# Side-chain swaps in an antibody Fv against a DUF982 protein

The target was a DUF982 domain-containing protein from Mesorhizobium.

Target sequence: MDTSEMIAIGDTLMRIVTPDMSPKQLVKAAQKAHPKASKKDIARAAFFSIIANADQDIGKAKNLQAFAIAERSQRSD

Starting Fv, numbered sequentially along each chain: VH: EVQLVQSGAEVKKPGESLKISCKGSGYTSTNYSIGWVRQMPGKGLEWMGIIAIYFGTTRYSPSFQGQVTISADKSITTAYLQWSSLKASDTAMYYCARSLKGLPFIYAYWGQGTLVTVSS VL: DIVMTQTPLSSPVTLGQPASISCRSSQSLVRSDGKTYLSWLQQRPGQPPRLLIYKVSNRFSGVPDRFSGSGAGTDFTLKISRVEAEDVGVYYCMQNFFMSSTFGGGTKVEIK

Here is the predicted structure of the unmutated complex.
């Protein structure tokens, strides 16, 4: 996944995430906008989005943190 | 006023561990990011990585991935840079910097620097 | 990796005269929000770096108006309209495009 795709997925996540969304709902909604994105791609974009937006929209960054940690709990590298 | 105060200069031998600190003051929010920058003697600036203090989330430059550990203690608004085994080539000035609000990779406030000297 | 190339390497300048420093990136620094993520730092001798300009042309708080930034895409310029003795130091461009900060090699401004 290249930088442009990562930014685009991150922007989508920041636009759509709400406190009420489960991780499954967030993945499904993001995949509608980005049909080729895997769960791992979306989780990576979520980690990027946490760093990029922590000081502007901490509430949305917190919502993404729970998802990103759950998806990263099993190391793949 | 925003201040970043770094820990003092270090003289170490190869193979030793080291953890240096960067304490922020003059602001109350812990949701800012801290970046770390290396400057080898007589050389330019090299970005090492960044940490979002509140979340503990890090991003490293590829050149420094696996070479250093960036961490934070948000309860005291402090970021850390750590080596498990120092090399002579780690001799440098190390700066921390706090981001502008909303612009986490744009560093507006800089610490005084920590000189690390690694020699046998 | 985005490579940042600065010219000149050294810029000796007579007091009161202008100085101009160029920076070129290996790729566009324009993000999807339409903004360009290029910054300029000053490092006076023996001091930490200091932010001068961010997002091409925005002066940071406390930076004198003799410093100005311009450029687009991959080509950027820092100008000092009238160099003062306190402007001696090394100037770095810095990209802030995506999840990193990459610096140019630096340009030394000195009084001749």
């Amino acid at each position: 996944m290249d930088t442009s795709e990562m930014i685009a997925i991150g922007d989508t996540l920041m636009r759509i995430v709400t406190p009420d969304m489960s991780p499954k709902q967030l993945v499904k909604a993001a995949q509608k906008a980005h049909p080729k994105a895997s769960k791992k791609d979306i989780a990576r974009a979520a980690f990027f989005s946490i760093i990029a937006n922590a000081d502007q929209d901490i509430g949305k960054a917190k919502n993404l943190q729970a998802f990103a940690i759950a998806e990263r709990s099993q190391r793949s590298d | 006023e925003v201040q970043l105060v770094q820990s003092g200069a270090e003289v170490k031998k190869p193979g030793e561990s080291l953890k240096i600190s960067c304490k922020g003051s003059g602001y109350t929010s812990t949701n800012y990011s801290i970046g770390w920058v290396r400057q080898m003697p007589g050389k330019g600036l090299e970005w090492m990585g960044i940490i979002a203090i509140y979340f503990g989330t890090t991003r490293y430059s590829p050149s420094f991935q696996g070479q250093v550990t960036i961490s934070a203690d948000k309860s005291i608004t402090t970021a850390y840079l750590q080596w498990s085994s120092l090399k002579a080539s780690d001799t440098a000035m190390y700066y921390c910097a706090r981001s502008l609000k909303g612009l986490p990779f744009i560093y507006a406030y800089w610490g005084q620097g920590t000189l690390v000297t690694v020699s046998s | 990796d985005i490579v940042m190339t600065q010219t000149p390497l050294s810029s000796p300048v007579t007091l009161g005269q202008p100085a101009s420093i160029s920076c070129r990136s290996s790729q566009s620094l324009v993000r999807s929000d339409g903004k360009t993520y290029l910054s300029w730092l000053q490092q006076r001798p023996g001091q930490p770096p200091r932010l001068l300009i961010y997002k091409v042309s925005n002066r940071f708080s406390g930076v004198p108006d003799r410093f100005s930034g311009s450029g687009a895409g991959t080509d950027f310029t820092l100008k000092i309209s009238r160099v003062e003795a306190e402007d001696v130091g090394v100037y770095y461009c810095m990209q802030n495009f995506f999840m990193s900060s990459t610096f140019g090699g630096g340009t030394k401004v000195e009084i001749k």

Every structure and outcome described here was predicted by a model, and none was measured.

## 1. Heavy-chain Phe55 and light-chain Phe98

The first candidate carried heavy-chain arginine in place of Phe55 and serine in place of Arg59, with light-chain glutamine in place of Arg31 and leucine in place of Phe98. It was predicted to bind less strongly than the starting design, which remained the running best.

Phe55 had lain against target Ile50, Ala54, Ile58, Ala61, Lys62 and Gln65, and Phe98 against target Thr3, Met6, Ile7 and Phe48. Losing both rings plausibly cost hydrophobic packing, although the candidate could not be placed reliably.

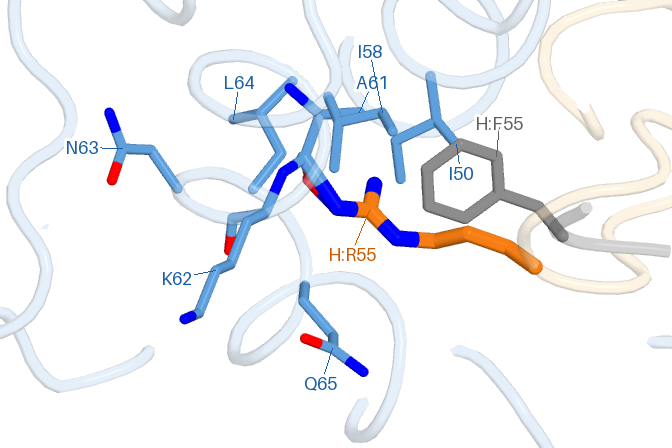
Arginine in place of heavy-chain Phe55 near target Ile50, Ile58 and Lys62, with the old side chain gray, the new orange and the target's residues blue. The close-ups each come from a single predicted structure, whose polar contacts are dashed; the text counts only contacts that most of the models share.

## 2. Heavy-chain Asn31 and Tyr54

This candidate had heavy-chain serine in place of Asn31, arginine in place of Tyr54, leucine in place of Phe105 and valine in place of Ile106. Its modelled binding was weaker.

Asn31 had hydrogen-bonded to the target backbone at Ala54 and Asp55, and Tyr54 to target Lys62. Phe105 had touched target Ile51, while Ile106 had no steady partner. Without a dependable pose, no single swap could be blamed.

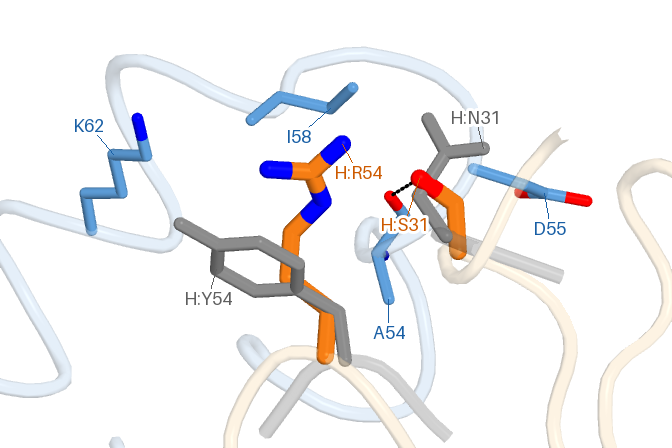
Serine and arginine in place of heavy-chain Asn31 and Tyr54, near target Asp55, Ile58 and Lys62.

## 3. Heavy-chain Asn31 and Ile50

Against the running best, heavy-chain isoleucine in place of Asn31 and phenylalanine in place of Ile50 gave weaker predicted binding. Isoleucine could not reproduce the side-chain hydrogen bond to target Ala54, and phenylalanine may have crowded target Ile51, which Ile50 had only grazed. The new geometry remained uncertain.

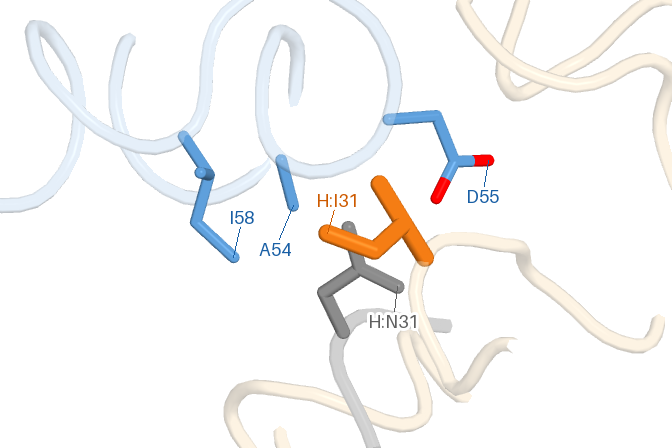
Isoleucine in place of heavy-chain Asn31, near target Ala54, Asp55 and Ile58.

## 4. CDR-H3 and light-chain Ser32

With heavy-chain isoleucine in place of Leu100 and proline in place of Phe105, plus light-chain aspartate in place of Ser32, binding was expected to weaken. No trustworthy pose emerged. Ser32 had hydrogen-bonded to target Asp11, which another carboxylate might repel, and proline may have bent the loop that met target Ile51.

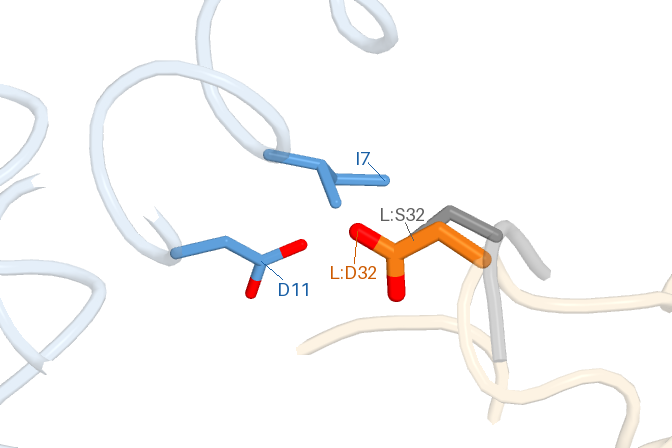
Aspartate in place of light-chain Ser32, overlaid on the earlier pose near target Ile7 and Asp11.

## 5. Swaps across four loops

Heavy-chain isoleucine in place of Tyr54 and asparagine in place of Lys101 were assessed with light-chain lysine in place of Ser32 and phenylalanine in place of Met99. The candidate was predicted to bind less strongly.

The swaps removed Tyr54's hydrogen-bonding group and altered the partners of target Asp11 (Ser32) and Phe48 (Met99). With the new arrangement unresolved, the cause stayed open.

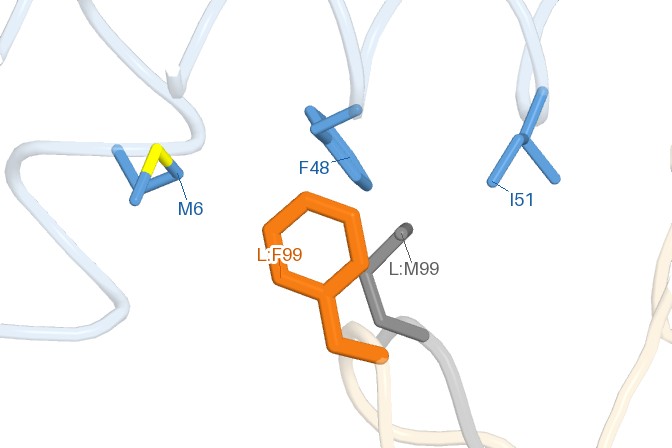
Phenylalanine in place of light-chain Met99, overlaid on the earlier pose near target Met6, Phe48 and Ile51.

## 6. Heavy-chain Gly102 and light-chain Phe97

Next came asparagine in place of heavy-chain Gly102 and isoleucine in place of light-chain Phe97. Computed binding was weaker. Gly102's backbone had hydrogen-bonded to target Asp55, and Phe97 had rested on target Thr3. The heavy-chain loop may have needed glycine's flexibility, but no reliable structure confirmed this.

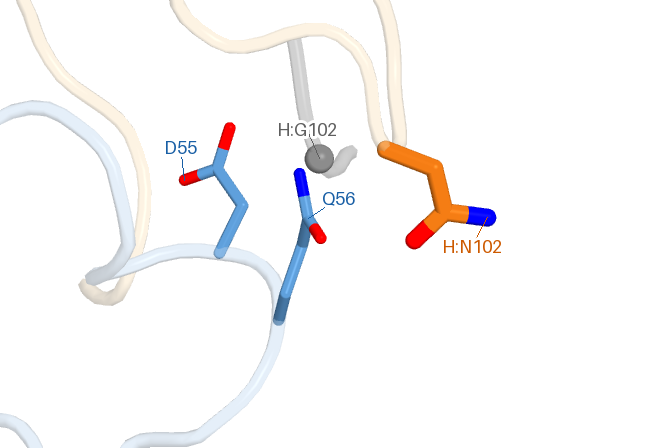
Asparagine in place of heavy-chain Gly102, near target Asp55 and Gln56.

## 7. Heavy-chain Ser33, Tyr54 and Phe105

This candidate combined heavy-chain asparagine in place of Ser33, arginine in place of Tyr54 and leucine in place of Phe105 with light-chain proline in place of Ser100. It was predicted to bind tighter and became the running best.

Where Ser33 had only brushed target Ile51, the longer Asn33 hydrogen-bonded to its backbone. Leu105 met target Phe48 and Ala52 instead of Ile51. Arg54 kept target Ile58 but lost the bond to Lys62, and Pro100 made no steady contact. Since Arg54 and Leu105 had also appeared in the weaker second candidate, Asn33 was a plausible contributor, though not an isolated one.

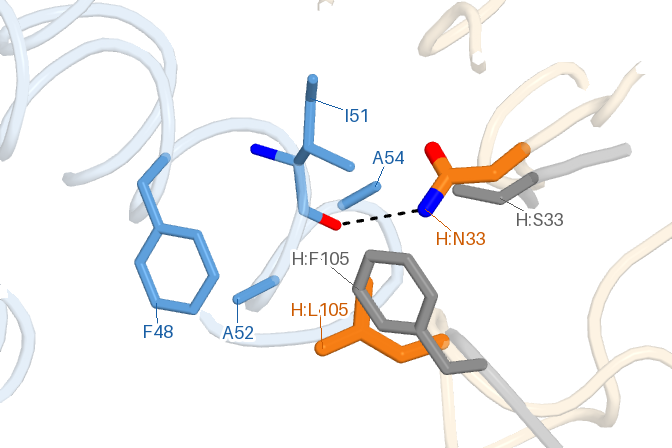
Leucine and asparagine in place of heavy-chain Phe105 and Ser33, near target Phe48, Ile51 and Ala52.

## 8. CDR-H2 and both third loops

Heavy-chain glycine in place of Arg54, leucine in place of Phe55 and aspartate in place of Pro104 were applied with light-chain isoleucine in place of Met99. Binding was expected to weaken greatly.

No credible pose remained. Shrinking positions 54 and 55 probably reduced packing around target Ile58 and Ala61. Pro104 had lain against target Ala52, Asn53 and Asp55, where aspartate risked charge repulsion.

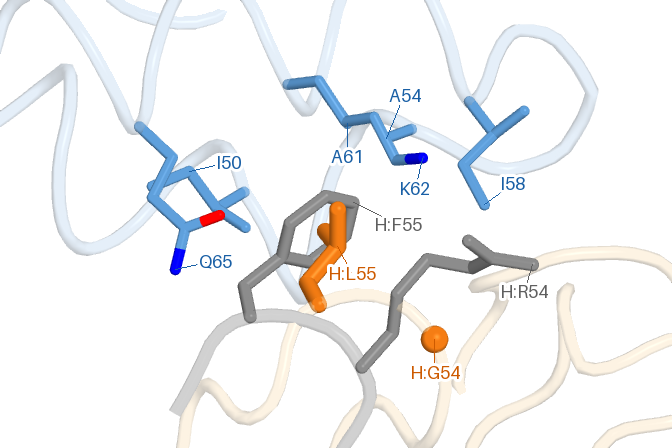
Leucine and glycine in place of heavy-chain Phe55 and Arg54, near target Ile50, Ile58 and Lys62.

## 9. Heavy-chain Asn31, Thr57 and Leu103

Heavy-chain serine in place of Asn31, valine in place of Thr57 and asparagine in place of Leu103 were assessed together. The candidate was predicted to bind more strongly, and all three were carried forward.

Val57 retained threonine's contacts with target Phe47, Ile50 and Ile51, a nonpolar patch that plausibly preferred a methyl to a hydroxyl. Heavy-chain Ala52 also gained contact with target Ile51. Ser31 kept target Asp55 but lost Ile58, and position 103 stayed peripheral.

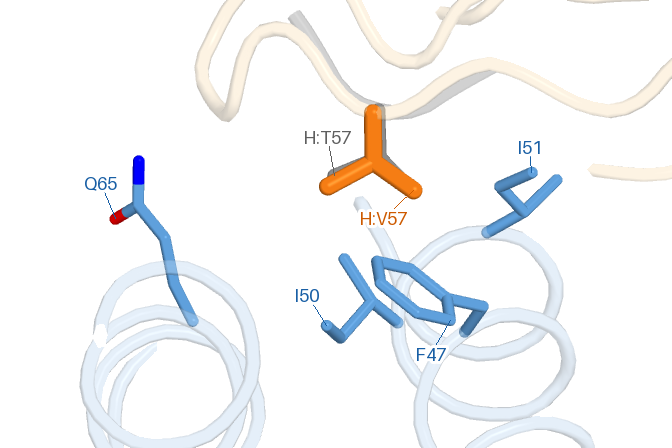
Valine in place of heavy-chain Thr57, near target Phe47, Ile50 and Ile51.

## 10. Heavy-chain Asn103 and CDR-L3

This candidate had heavy-chain tyrosine in place of Asn103, with light-chain leucine in place of Phe97 and aspartate in place of Met99. It was modelled to bind about as strongly as the running best and was not retained.

Leu97 lost target Thr3, and Asp99 lost target Ile51. A new salt bridge between light-chain Arg31 and target Asp11 may have compensated.

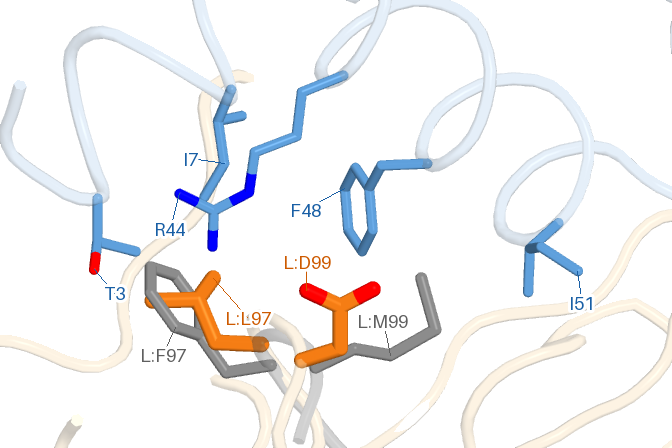
Leucine and aspartate in place of light-chain Phe97 and Met99, near target Ile7, Phe48 and Ile51.

## 11. CDR-H2 and light-chain Ser32 and Phe98

Heavy-chain tyrosine in place of Arg54 and valine in place of Phe55 accompanied light-chain arginine in place of Ser32 and isoleucine in place of Phe98. Against the running best, predicted binding was weaker.

Tyr54 regained its hydrogen bond to target Lys62, and Ile98 kept the ring's partners. However, the short Val55 no longer reached target Ile50 or Ala54, and Arg32 lost the bond to target Asp11. The losses apparently outweighed the gains.

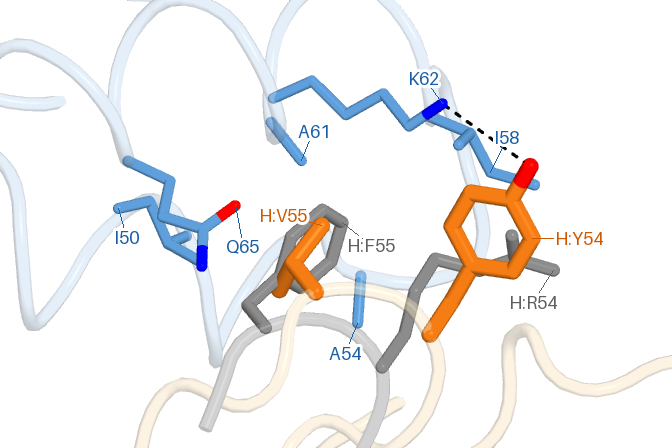
Valine and tyrosine in place of heavy-chain Phe55 and Arg54, near target Ile50, Ala54 and Lys62.

## 12. Heavy-chain Ser31 and Ile50

With heavy-chain glycine in place of Ser31 and valine in place of Ile50, binding was expected to stay about the same, and the running best stood. Gly31 exchanged packing against target Asp55 for a backbone hydrogen bond, and Val50 still touched target Ile51. Both positions seemed to tolerate smaller residues.

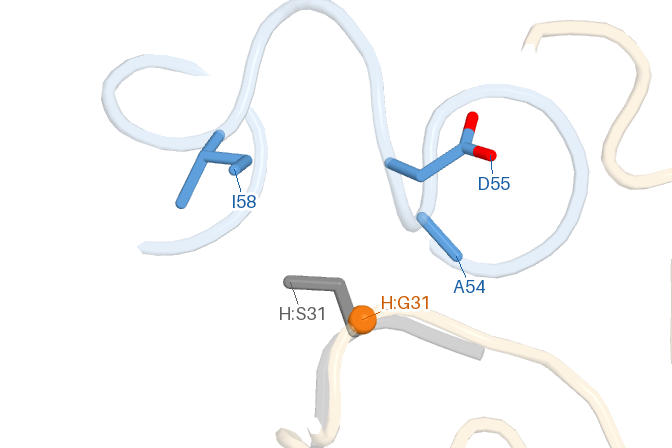
Glycine in place of heavy-chain Ser31, near target Ala54, Asp55 and Ile58.

## 13. Heavy-chain Ser29 and light-chain Met99

Phenylalanine in place of heavy-chain Ser29 was assessed with leucine in place of light-chain Met99. The candidate was predicted to bind more strongly and became the running best.

Position 29 had no steady contact before or after, and Leu99 covered target Phe48 and Ile51 as methionine had. Elsewhere, heavy-chain Phe55 gained target Ile58, while heavy-chain Ser31 lost target Asp55. The less flexible leucine may have fitted better, but the contacts offered no clear explanation.

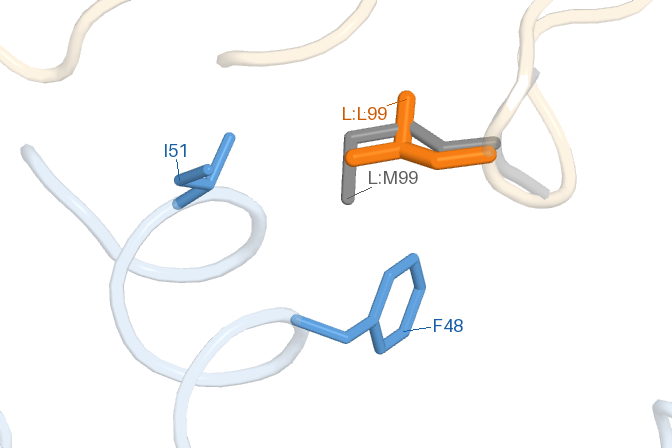
Leucine in place of light-chain Met99, near target Phe48 and Ile51.

## 14. Three heavy-chain loops and light-chain Phe97

Next came heavy-chain serine in place of both Thr28 and Gly56 and valine in place of Ile106, with light-chain leucine in place of Phe97. Computed binding was stronger, and all four swaps were kept.

None of these heavy-chain positions steadily touched the target, and Leu97 preserved contact with target Ile7. The benefit may have been indirect: light-chain Arg31 gained packing against target Ile7 and a salt bridge to target Asp11, which also accepted a hydrogen bond from light-chain Ser32.

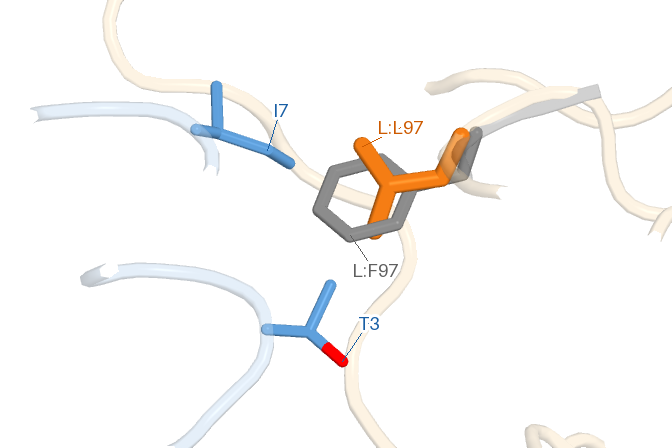
Leucine in place of light-chain Phe97, near target Thr3 and Ile7.

## 15. Heavy-chain Arg54 and Pro104

Against the running best, heavy-chain tyrosine in place of Arg54 and glycine in place of Pro104 gave far weaker predicted binding. Tyr54 simply retained target Ile58. Gly104 formed a backbone hydrogen bond to target Ala52 but gave up proline's packing against target Ala52 and Asn53, and probably loosened the loop.

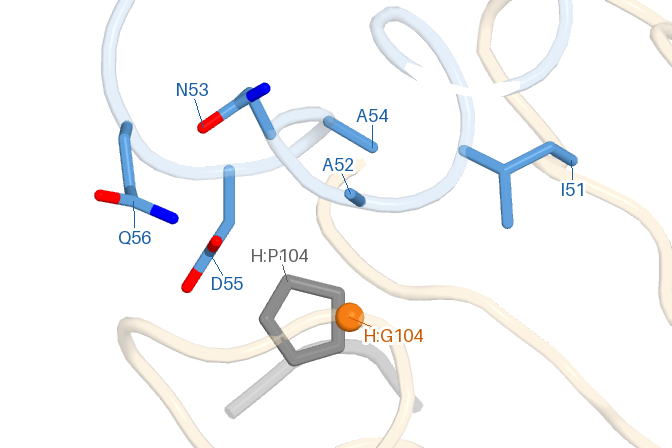
Glycine in place of heavy-chain Pro104, near target Ala52, Asn53 and Asp55.

## 16. Heavy-chain Asn33 and Asn103

With heavy-chain leucine in place of Asn33 and serine in place of Asn103, binding was expected to weaken sharply. Leu33 touched target Ile51 and Ala54 but could not donate the hydrogen bond to Ile51's backbone. Position 103 only skimmed target Asp55 either way, so the lost bond seemed the likelier cause.

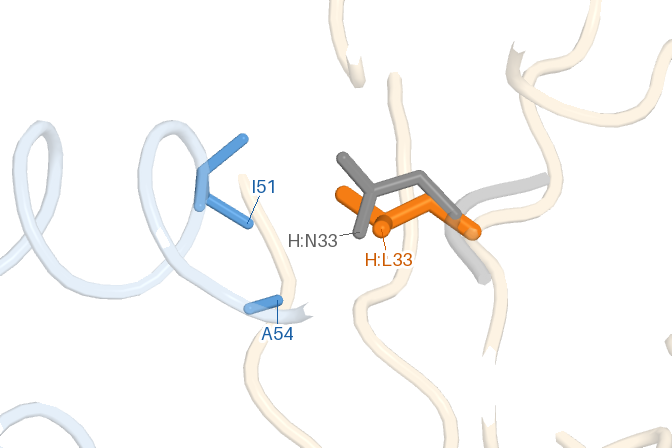
Leucine in place of heavy-chain Asn33, near target Ile51 and Ala54.

## 17. Heavy-chain Thr58 and light-chain Leu99

Serine in place of heavy-chain Thr58 was assessed with tyrosine in place of light-chain Leu99. The candidate was predicted to bind far less strongly.

Tyr99 kept target Phe48 and reached Met6 and Thr3, but left Ile51. Heavy-chain Leu105 lost target Phe48, while light-chain Arg31 and Phe98 lost target Ile7 and Met6, respectively. As position 58 remained marginal, the bulky ring may have displaced these neighbours.

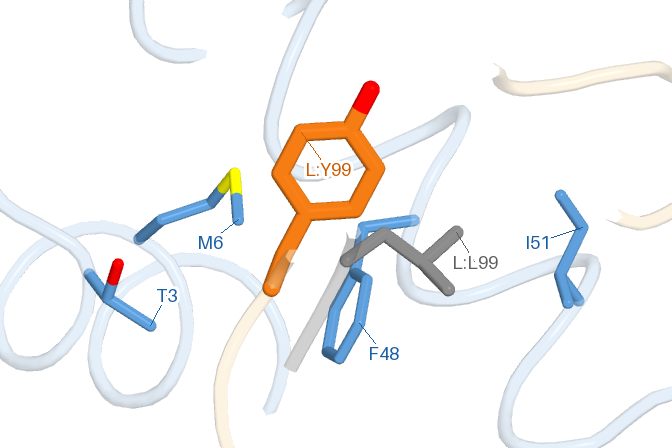
Tyrosine in place of light-chain Leu99, near target Thr3, Met6, Phe48 and Ile51.

## The final design and what the predictions favored

Candidate 14 was the overall best, with far stronger predicted binding than the start and an interface modelled with moderate confidence.

Final sequence: VH: EVQLVQSGAEVKKPGESLKISCKGSGYSFTSYNIGWVRQMPGKGLEWMGIIAIRFSVTRYSPSFQGQVTISADKSITTAYLQWSSLKASDTAMYYCARSLKGNPLVYAYWGQGTLVTVSS VL: DIVMTQTPLSSPVTLGQPASISCRSSQSLVRSDGKTYLSWLQQRPGQPPRLLIYKVSNRFSGVPDRFSGSGAGTDFTLKISRVEAEDVGVYYCMQNLFLPSTFGGGTKVEIK

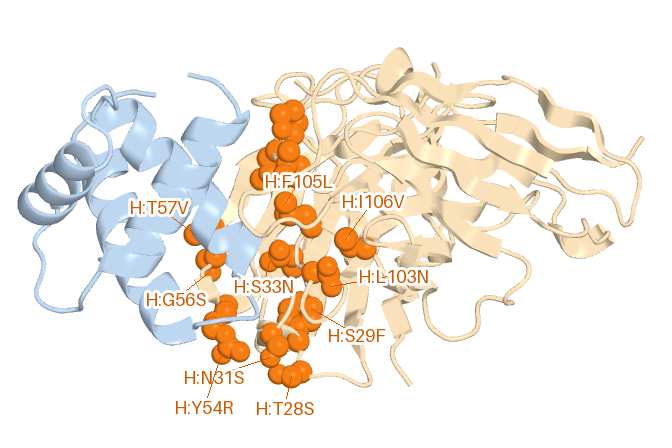
The final complex, with the target pale blue, the binder pale orange and side chains that differ from the start as orange spheres.

The predictions favored nonpolar cover over target Phe47, Phe48, Ile50 and Ile51, supplied largely by aliphatic heavy-chain Ile50, Ala52, Val57 and Leu105 and light-chain Leu99. Aromatic rings flanked this core: heavy-chain Phe55 against the target helix from Ile58 to Gln65, and light-chain Phe98 against target Met6, Ile7 and Phe48.

The favored polar contacts were heavy-chain Asn33's amide to the backbone of target Ile51, heavy-chain Gly102's backbone to target Asp55, and light-chain Arg31 and Ser32 to target Asp11. A rigid heavy-chain Pro104 suited target Ala52 and Asn53.

Because swaps always came in groups, individual preferences remained inferences. Within that limit, the predictions argued against replacing either flanking ring, heavy-chain Gly102 or Pro104, or light-chain Ser32, against a nonpolar residue at heavy-chain 33, and against an aromatic one at light-chain 99.